A binder for this site on a Crp/Fnr family transcription regulator from Alphaproteobacteria has to satisfy two kinds of chemistry at once. The target's strands present a greasy patch made of I63, T95 and I97. Nearby lie an acidic loop, E44 to D48, and a glycine-rich loop, G65 to P72, with exposed backbone. All structures and outcomes here are computed, and none has been measured.

Target sequence: MAIDALVKPLMNVAIFQGLKPLQITEIARRAERVVYRPGQAIIEEDVDGDAAVLIVSGDAVRISGPGCEGAPREIAQGALLGEMAMLIETQHSSTVIARGSVRALRITRADLHAQMEEDPAVADHFVGKITGRLTRLAQELRTVDATLGGGQENLADATVH

Starting nanobody: QVQLVESGGGLVQAGGSLRLSCGASGTTSNIFRRGWYRQASGKQRELVASINIDGNIHYADSVKGRFTISRDNAKNTVYLQMNSLKPEDTAVYYCKAGEYTDNSASRYWGQGTQVTVSS

Co-folded model of the target and the binder:
Amino acid sequence: MAIDALVKPLMNVAIFQGLKPLQITEIARRAERVVYRPGQAIIEEDVDGDAAVLIVSGDAVRISGPGCEGAPREIAQGALLGEMAMLIETQHSSTVIARGSVRALRITRADLHAQMEEDPAVADHFVGKITGRLTRLAQELRTVDATLGGGQENLADATVH
Amino acid sequence: QVQLVESGGGLVQAGGSLRLSCGASGTTSNIFRRGWYRQASGKQRELVASINIDGNIHYADSVKGRFTISRDNAKNTVYLQMNSLKPEDTAVYYCKAGEYTDNSASRYWGQGTQVTVSS
């Protein structure tokens, strides 16, 4: 897989939107190209994650996870699996299985952190994305708290469940 | 429809060993992964070790090098050999089986077996 062919799929991933093309190219250059064979797990529920996995091509299915119980769900081409695992130490919350041959790109936390150290704008980008998600969650929680006649709130406490 | 039964728990001194067993019965043909979880008092349940149908194994960092998962397909049984036990390993240990078909995905749990490591 040529690096140029990976830039557009990566740019279309929501958490990468806002990075410059050269920054995306560097993510692709550092990443590991992998092929999963039928039956292999791409990510596994409750396993410590060290990377996010971009599905470049092939038939993959999610078979467990929050909100995805009961039936397998097909994974779209271009999906980024386990995205938080490339940023922080965490466990995967779902299992995704290759049903056919799956070509993927592994973006490891170690490589992404090394890029962040070399290019602080990339670090600022991801901090902004994560902070934005937490701010939106906090606003939703304040709406619930106000309805229940809420008490004092600390802005730093906005990540409650 | 899978039933899982754990055995082999007990009280052991730090530095000791135990071997847990998890027998599976019922319709086991669609099981793709077997694993051991543990839950210490007041903590969330955590994965200890798992083994996929293709033989791939995962261990939690806290037990790597001390615990070994293995299986006996003829007996539909998985084992957890626990060596160099520490008080921090004290927990209820549960086995888990994951299964899927084209139209369904299910998880099965045993009832748990207590492991207590004293020192």
């Amino acid at each position: 897989m040529a690096i140029d062919a990976l830039v557009k799929p990566l740019m279309n991933v929501a958490i990468f939107q806002g990075l410059k093309p050269l920054q995306i190219t560097e993510i692709a250059r550092r990443a590991e190209r992998v092929v999963y064979r039928p039956g292999q797990a791409i990510i596994e529920e409750d396993v410590d994650g060290d990377a996010a996995v971009l599905i470049v091509s092939g038939d993959a299915v999610r078979i467990s996870g929050p909100g995805c119980e009961g039936a397998p769900r097909e994974i779209a081409q271009g999906a980024l699996l386990g995205e938080m695992a490339m940023l922080i130490e965490t466990q995967h919350s779902s299992t995704v299985i290759a049903r056919g041959s799956v070509r993927a790109l592994r973006i490891t936390r170690a490589d992404l952190h090394a890029q962040m150290e070399e290019d602080p704008a990339v670090a600022d980008h991801f901090v902004g994305k994560i902070t934005g998600r937490l701010t939106r969650l906090a606003q939703e929680l304040r709406t619930v708290d106000a309805t229940l006649g809420g008490g004092q709130e600390n802005l730093a406490d906005a990540t409650v469940h | 429809q899978v039933q899982l039964v754990e055995s082999g728990g007990g009280l052991v001194q730090a530095g000791g060993s135990l071997r847990l067993s998890c027998g599976a019965s019922g319709t086991t043909s669609n099981i793709f992964r077997r694993g051991w979880y543990r839950q210490a008092s007041g903590k969330q349940r955590e994965l200890v070790a798992s083994i996929n149908i293709d033989g791939n194994i995962h261990y939690a960092d806290s037990v790597k090098g001390r615990f070994t998962i293995s299986r006996d397909n003829a007996k539909n049984t998985v084992y957890l050999q626990m060596n160099s036990l520490k008080p921090e390993d004290t927990a209820v240990y549960y086995c888990k089986a994951g299964e899927y078909t084209d139209n369904s995905a299910s998880r099965y749990w045993g009832q748990g077996t207590q492991v207590t490591v004293s020192s």

Residues are numbered sequentially along each chain, not by an antibody scheme. Mutations are always in the binder, and each mutant is compared with its parent, the best design up to that point.

## Mutant 1: F32L

The binder's F32, in CDR1, rests on the target's I63, T95 and I97. Does F32L bring stronger binding than the parent's?

No, predicted binding weakens sharply, and the model cannot place the mutant reliably. Leucine is still hydrophobic, so the patch may need the broad face of a ring.

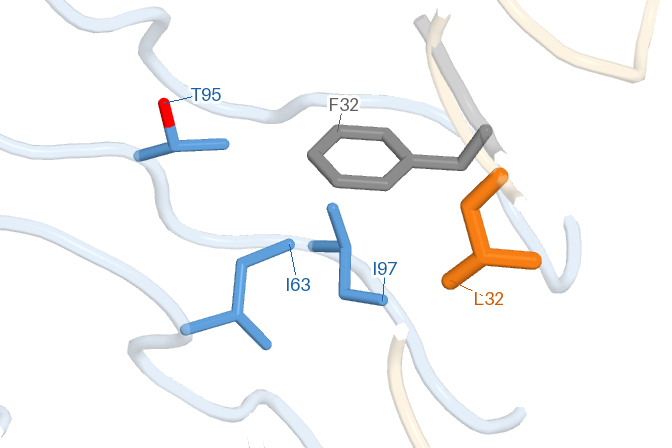
F32L beside the target's I63, T95 and I97, with the old side chain gray, the new one orange and target residues blue. Throughout, dashed lines are the polar contacts of just the one model drawn; the text goes by what most predictions agree on, which may be fewer bonds.

## Mutant 2: F32L+A105S+R107D

Two CDR3 mutations now accompany F32L. The binder's A105 touches the target's I63 and makes a backbone hydrogen bond with G70, while R107 forms a salt bridge with the target's E45. Does the trio tend to improve binding or spoil it?

It spoils predicted binding, and no dependable complex emerges. Losing the ring and turning an acid toward E45 are both plausible costs, but their shares cannot be separated.

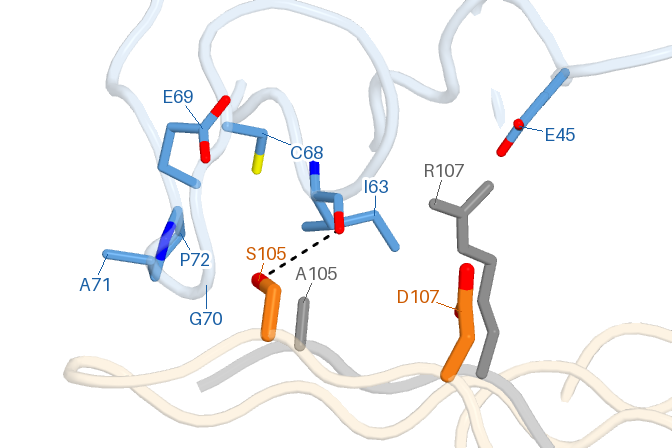
A105S and R107D with the target's E45, I63 and C68 to P72.

## Mutant 3: H58Y

In CDR2, the binder's H58 lies against the target's V47. Does H58Y make the binder stick better?

Yes, modelled binding improves, and this mutant becomes the parent. Tyrosine keeps the V47 contact and adds a hydrogen bond to the target's D48. It probably suits this spot by offering a ring to the valine and a hydroxyl to the acid.

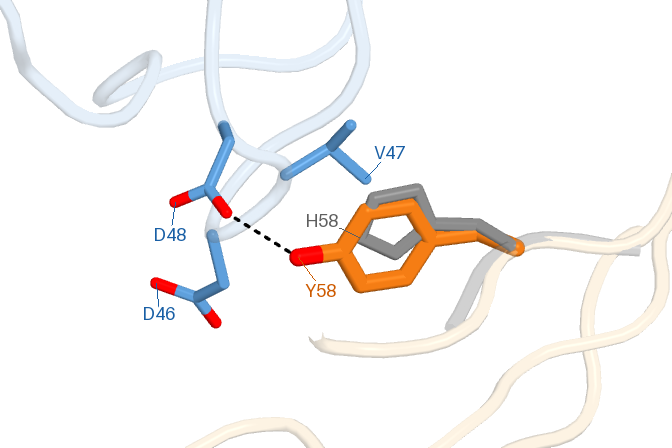
H58Y with the target's D46, V47 and D48.

## Mutant 4: N103Q

The binder's N103, in CDR3, only grazes the target's G70, A71 and P72. Would N103Q hurt binding?

No, it has no real predicted effect, and the parent stays. Glutamine grazes the same residues, so a longer amide seems to find nothing more to hold. Elsewhere, the binder's Y100 picks up a contact with the target's I97.

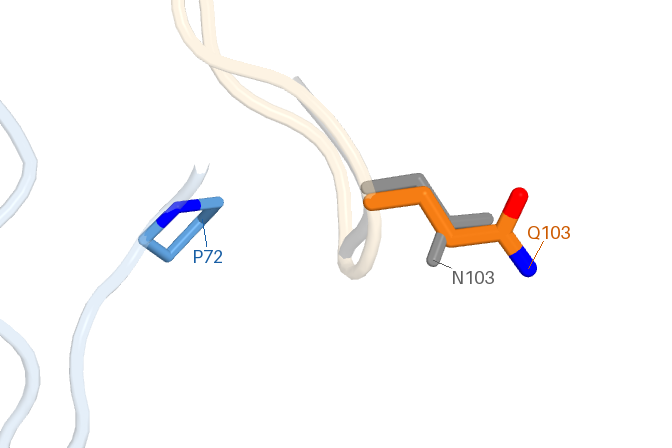
N103Q near the target's P72.

## Mutant 5: F32D

F32D puts an acid in place of the binder ring that covers the target's greasy patch. Is this mutant going to bind worse?

Yes, far worse by prediction, with no trustworthy binding position. Aspartate offers little nonpolar surface, and burying its charge would be costly. As with leucine, the missing ring is a likely cause.

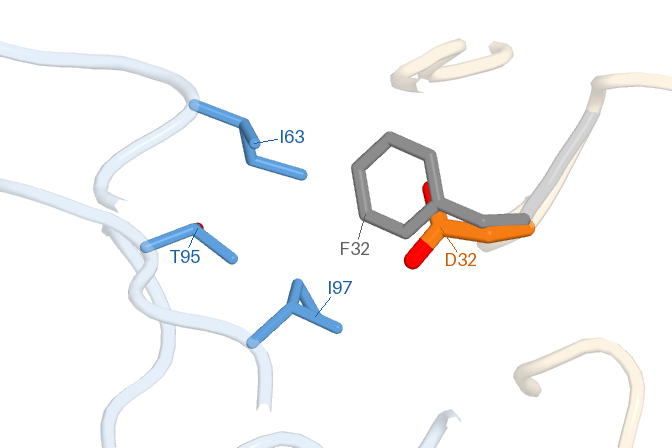
F32D laid onto the earlier design's pose, with the target's I63, T95 and I97.

## Mutant 6: S104E

The binder's S104 sits at the fringe of the interface, brushing the target's G70, A71 and P72. Where does S104E stand relative to the parent?

Far behind in computed binding, with its placement uncertain. Serine's faint contacts do not explain so large a loss. One possibility is that the added negative charge is unwelcome near an already acidic surface.

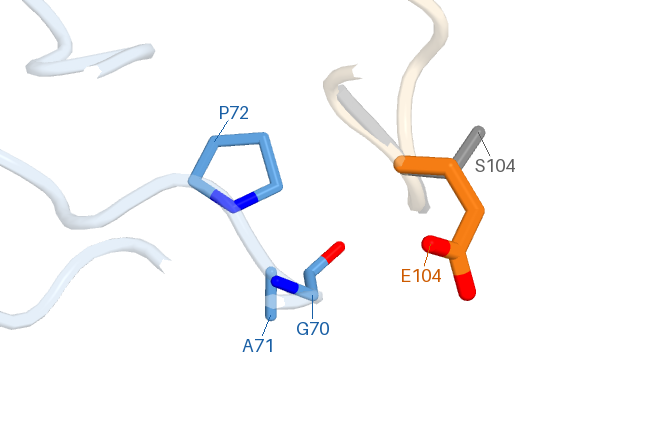
S104E with the target's G70, A71 and P72.

## Mutant 7: A105W

The binder's A105 meets the target's I63, and its backbone bonds to that of G70. Does A105W strengthen binding?

No, predicted binding falls steeply, and the model settles on no convincing arrangement. A backbone hydrogen bond holds the chains close, probably leaving too little room for tryptophan.

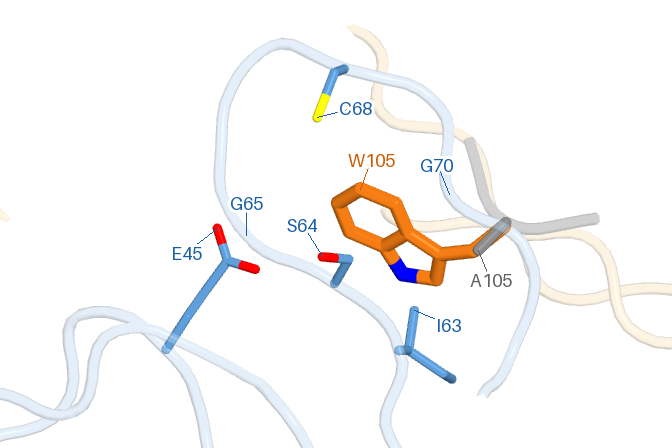
A105W among the target's E45, I63, S64, G65, C68 and G70.

## Mutant 8: A105T

A105T puts a small branched side chain at the same binder position, by the target's I63 and G70. Does it improve binding or spoil it?

It improves predicted binding and is carried forward. T105 keeps the backbone bond and now nestles against the target's I63, C68, G70, A71 and P72, although the binder's F32 loses touch with I97. Threonine appears to fill a shallow hollow that alanine underfills and tryptophan overflows.

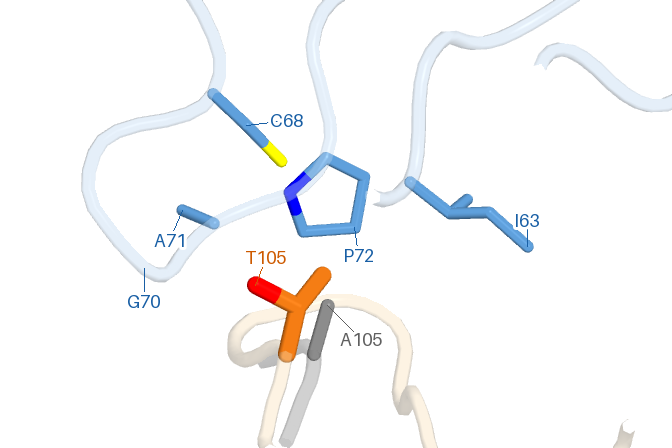
A105T against the target's I63, C68, G70, A71 and P72.

## Mutant 9: R33K+N56F+T105P

The binder's R33 forms a salt bridge with the target's E44 and a hydrogen bond to the backbone of E45. Binder N56 skims E44, and T105 occupies the hollow by G70. Does R33K+N56F+T105P stick better?

No, it is predicted to bind much worse and cannot be docked with confidence. Lysine lacks arginine's spread of hydrogen bond donors, and proline has no backbone NH and stiffens the loop. Any of the three mutations could be responsible.

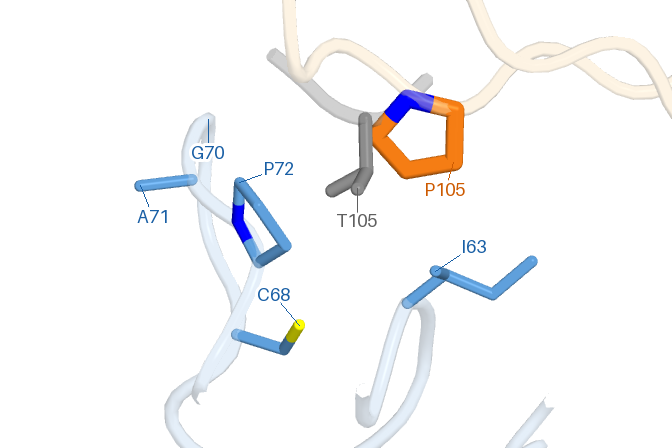
T105P with the target's I63, C68, G70, A71 and P72.

## Mutant 10: N52W

In CDR2, the binder's N52 hydrogen bonds to the target's E44. Would N52W hurt?

Yes, it is predicted to hurt. Yet tryptophan keeps a bond to E44 and reaches the target's A41, T95 and I97, while the binder's R33 and S50 gain contacts with E44. These contacts do not explain the loss, a reminder that touching more of the target need not mean fitting it better.

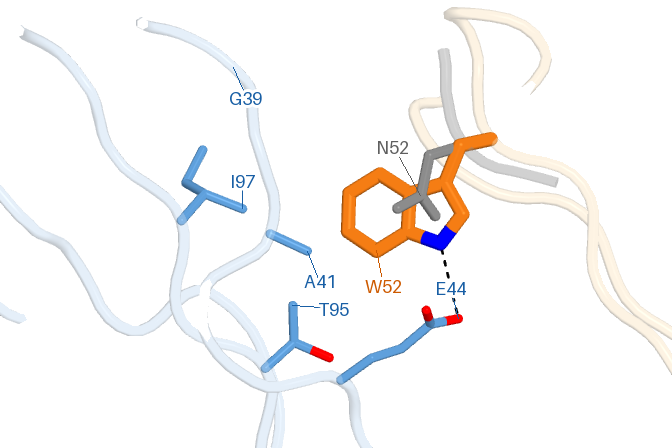
N52W with the target's G39, A41, E44, T95 and I97.

## Mutant 11: R33Y+Y58P+S104T

The binder's R33 holds the target's E44 and E45. Y58 leans on the target's V47 and bonds to both the side chain and backbone of D48, and S104 brushes G70 to P72. Will R33Y+Y58P+S104T bind worse?

Yes, the model puts it far lower and finds no reliable fit. Two grips on the acidic loop are removed together, which is a likely reason, though no single mutation can be blamed.

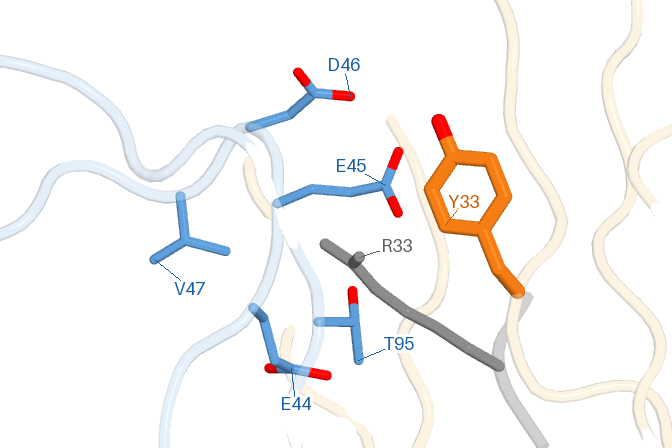
R33Y with the target's E44 to V47 and T95.

## Mutant 12: G98L+D102E+N103Q

In CDR3, the binder's G98 has no lasting target contact, D102 just reaches the target's P72, and N103 grazes G70 to P72. Where does G98L+D102E+N103Q stand?

Ahead of the parent in predicted binding, so all three mutations are kept. L98 lies against the target's I63, S64 and T95, and the binder's F32 regains I97. E102 remains marginal, near the target's P72 and R99, and Q103 is as peripheral as before. Extra hydrophobic cover from leucine is the likeliest explanation, especially as N103Q alone was neutral earlier, but G98L is not tested by itself.

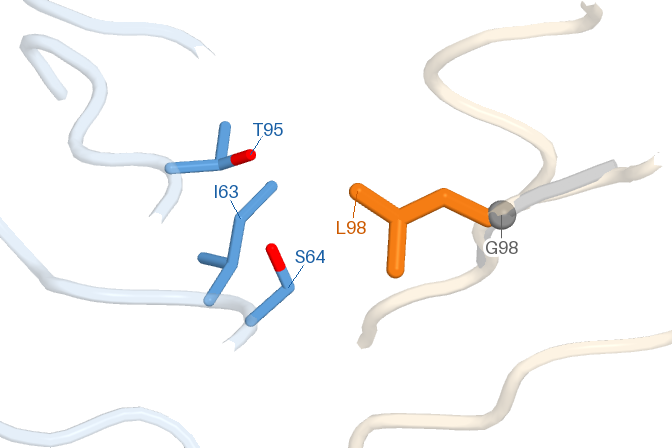
G98L against the target's I63, S64 and T95.

## Mutant 13: R33Y+Y58G+Q103F

The binder's R33 and Y58 engage the target's E44, E45, V47 and D48, while Q103 lightly meets G70 to P72. Does R33Y+Y58G+Q103F bind more strongly?

No, computed binding is far weaker, and the mutant's position is unresolved. Tyrosine cannot form the salt bridge, and glycine has no side chain to offer V47 or D48. Those losses probably matter, though the part played by Q103F is unknown.

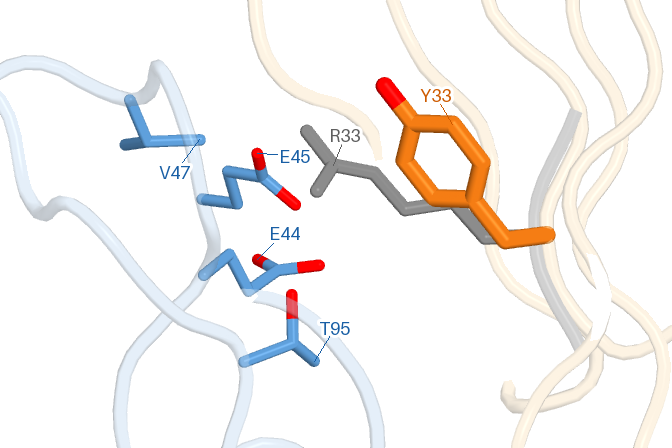
R33Y laid onto the earlier design's pose, with the target's E44, E45, V47 and T95.

## Mutant 14: R33H+K96H+L98M

The binder's R33 pairs with the target's E44, K96 hovers near E45 and D46, and L98 covers I63, S64 and T95. Does R33H+K96H+L98M improve matters or spoil them?

It badly spoils predicted binding, and the nanobody adopts a different pose. H33 now skims the target's E26, R30 and E118, M98 skims R30, and H96 holds no consistent contact. Histidine is mostly uncharged at neutral pH, so the loss of two positive charges may release the acidic loop, though L98M could also contribute.

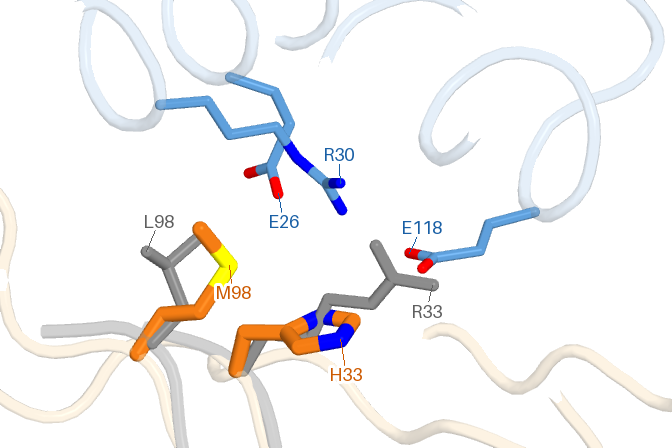
R33H and L98M near the target's E26, R30 and E118, with the old binder laid onto the new pose.

## Mutant 15: N52W

The binder's N52 still bonds to the target's E44, but the parent now includes L98. Does N52W make this version stick better?

No, predicted binding is again worse. Tryptophan makes the same contacts, and the binder's S50 again bonds to E44. This time the binder's F32, Y58 and L98 lose contacts with the target's I63, D48 and T95, respectively, suggesting that the large ring unsettles its neighbours.

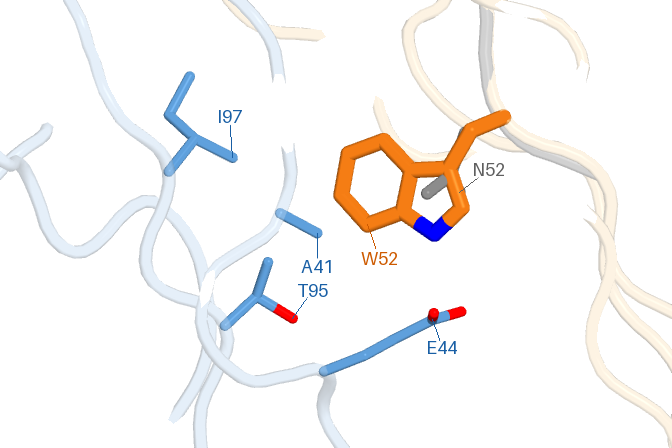
N52W with the target's A41, E44, T95 and I97.

## Mutant 16: Y58L

The binder's Y58 rests on the target's V47 and bonds to D48. Would Y58L hurt?

Yes, heavily, according to the model. Leucine only brushes the target's E44 and V47. The binder's R33 loses its bond to the E45 backbone, and framework residues Y37 and L47 lose a hydrogen bond and packing, respectively, with the target's D46.

New contacts form between binder K96 and target E45 and between the backbones of binder L47 and target D46, but the binder's E46 ends up near the like-charged D48. Tyrosine's ring and hydroxyl seem to keep this whole loop aligned with the binder.

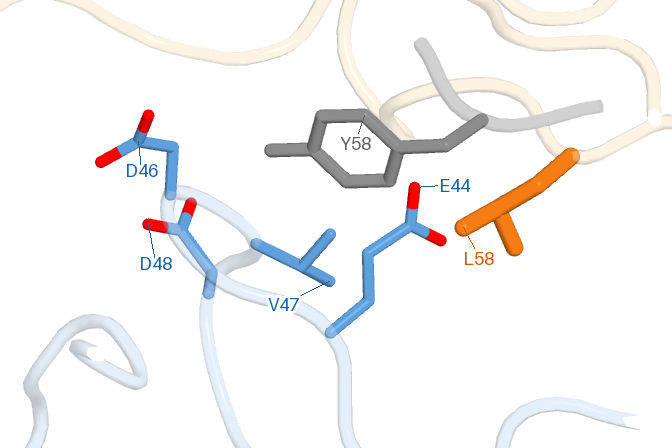
Y58L with the target's E44, D46, V47 and D48.

## Mutant 17: S104Y

The binder's S104 still makes only glancing contact with the target's G70 to P72. Is S104Y going to bind worse?

No, it is expected to bind about equally, and the parent is retained. Tyrosine is just as peripheral, and the binder's T105 loses its contact with A71. Since a large neutral residue is tolerated, glutamate's trouble here was more likely charge than size.

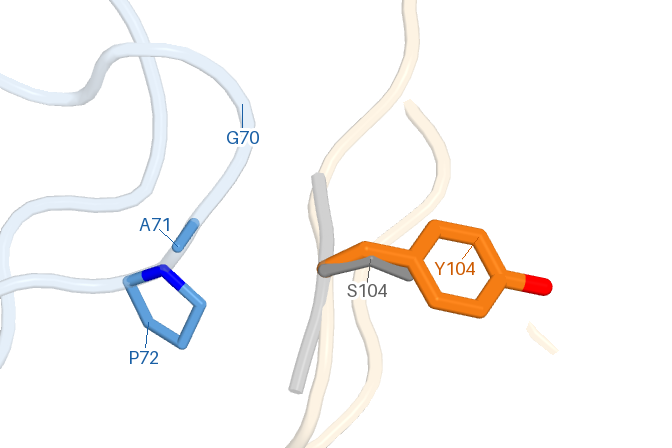
S104Y with the target's G70, A71 and P72.

## Mutant 18: T101S

The binder's T101, in CDR3, scarcely reaches the target's P72. Where does T101S stand?

Level with the parent in predicted binding, so it is not adopted. Serine stays at the margin, and the binder's T105 gains a hydrogen bond to the target's I63 backbone. The lost methyl group apparently does little work.

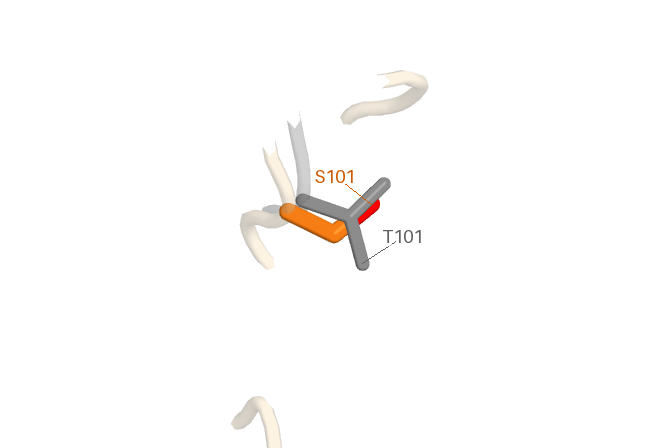
T101S, with no target residue close enough to be drawn.

## What the target wants

The best design is mutant 12, which carries H58Y+G98L+D102E+N103Q+A105T. It is predicted to bind far better than the starting nanobody, and its interface is modelled with confidence.

Final sequence: QVQLVESGGGLVQAGGSLRLSCGASGTTSNIFRRGWYRQASGKQRELVASINIDGNIYYADSVKGRFTISRDNAKNTVYLQMNSLKPEDTAVYYCKALEYTEQSTSRYWGQGTQVTVSS

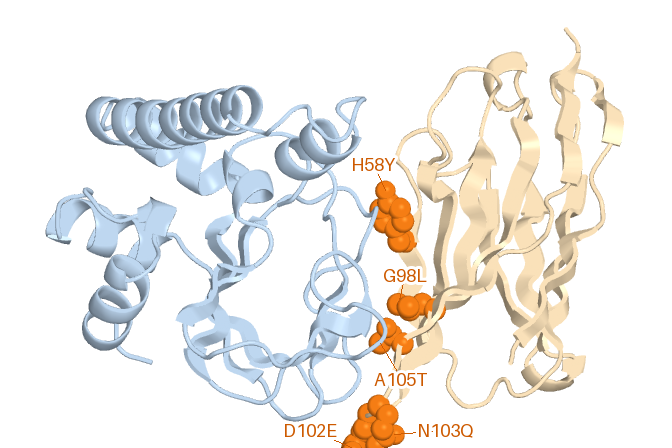
The whole final complex, with the target pale blue, the binder pale orange and side chains that differ from the start as orange spheres.

Over the target's greasy patch, the predictions favor an aromatic ring at binder position 32, supported by L98 and Y100. At binder position 105 they favor a compact threonine that fills the hollow by I63 and preserves the backbone bond to G70.

Along the acidic loop they favor hydrogen bond donors and positive charge: tyrosine at binder position 58, a small amide at 52, and the arginines at 33 and 107, although those arginines were changed only alongside other residues. The framework's Y37 and L47 complete this grip at the target's D46 and V47.

Binder positions 101, 103 and 104 accept some neutral replacements with little predicted change. The modelled results argue against tryptophan at 52 or 105, glutamate at 104, and giving up the ring at 32 or 58.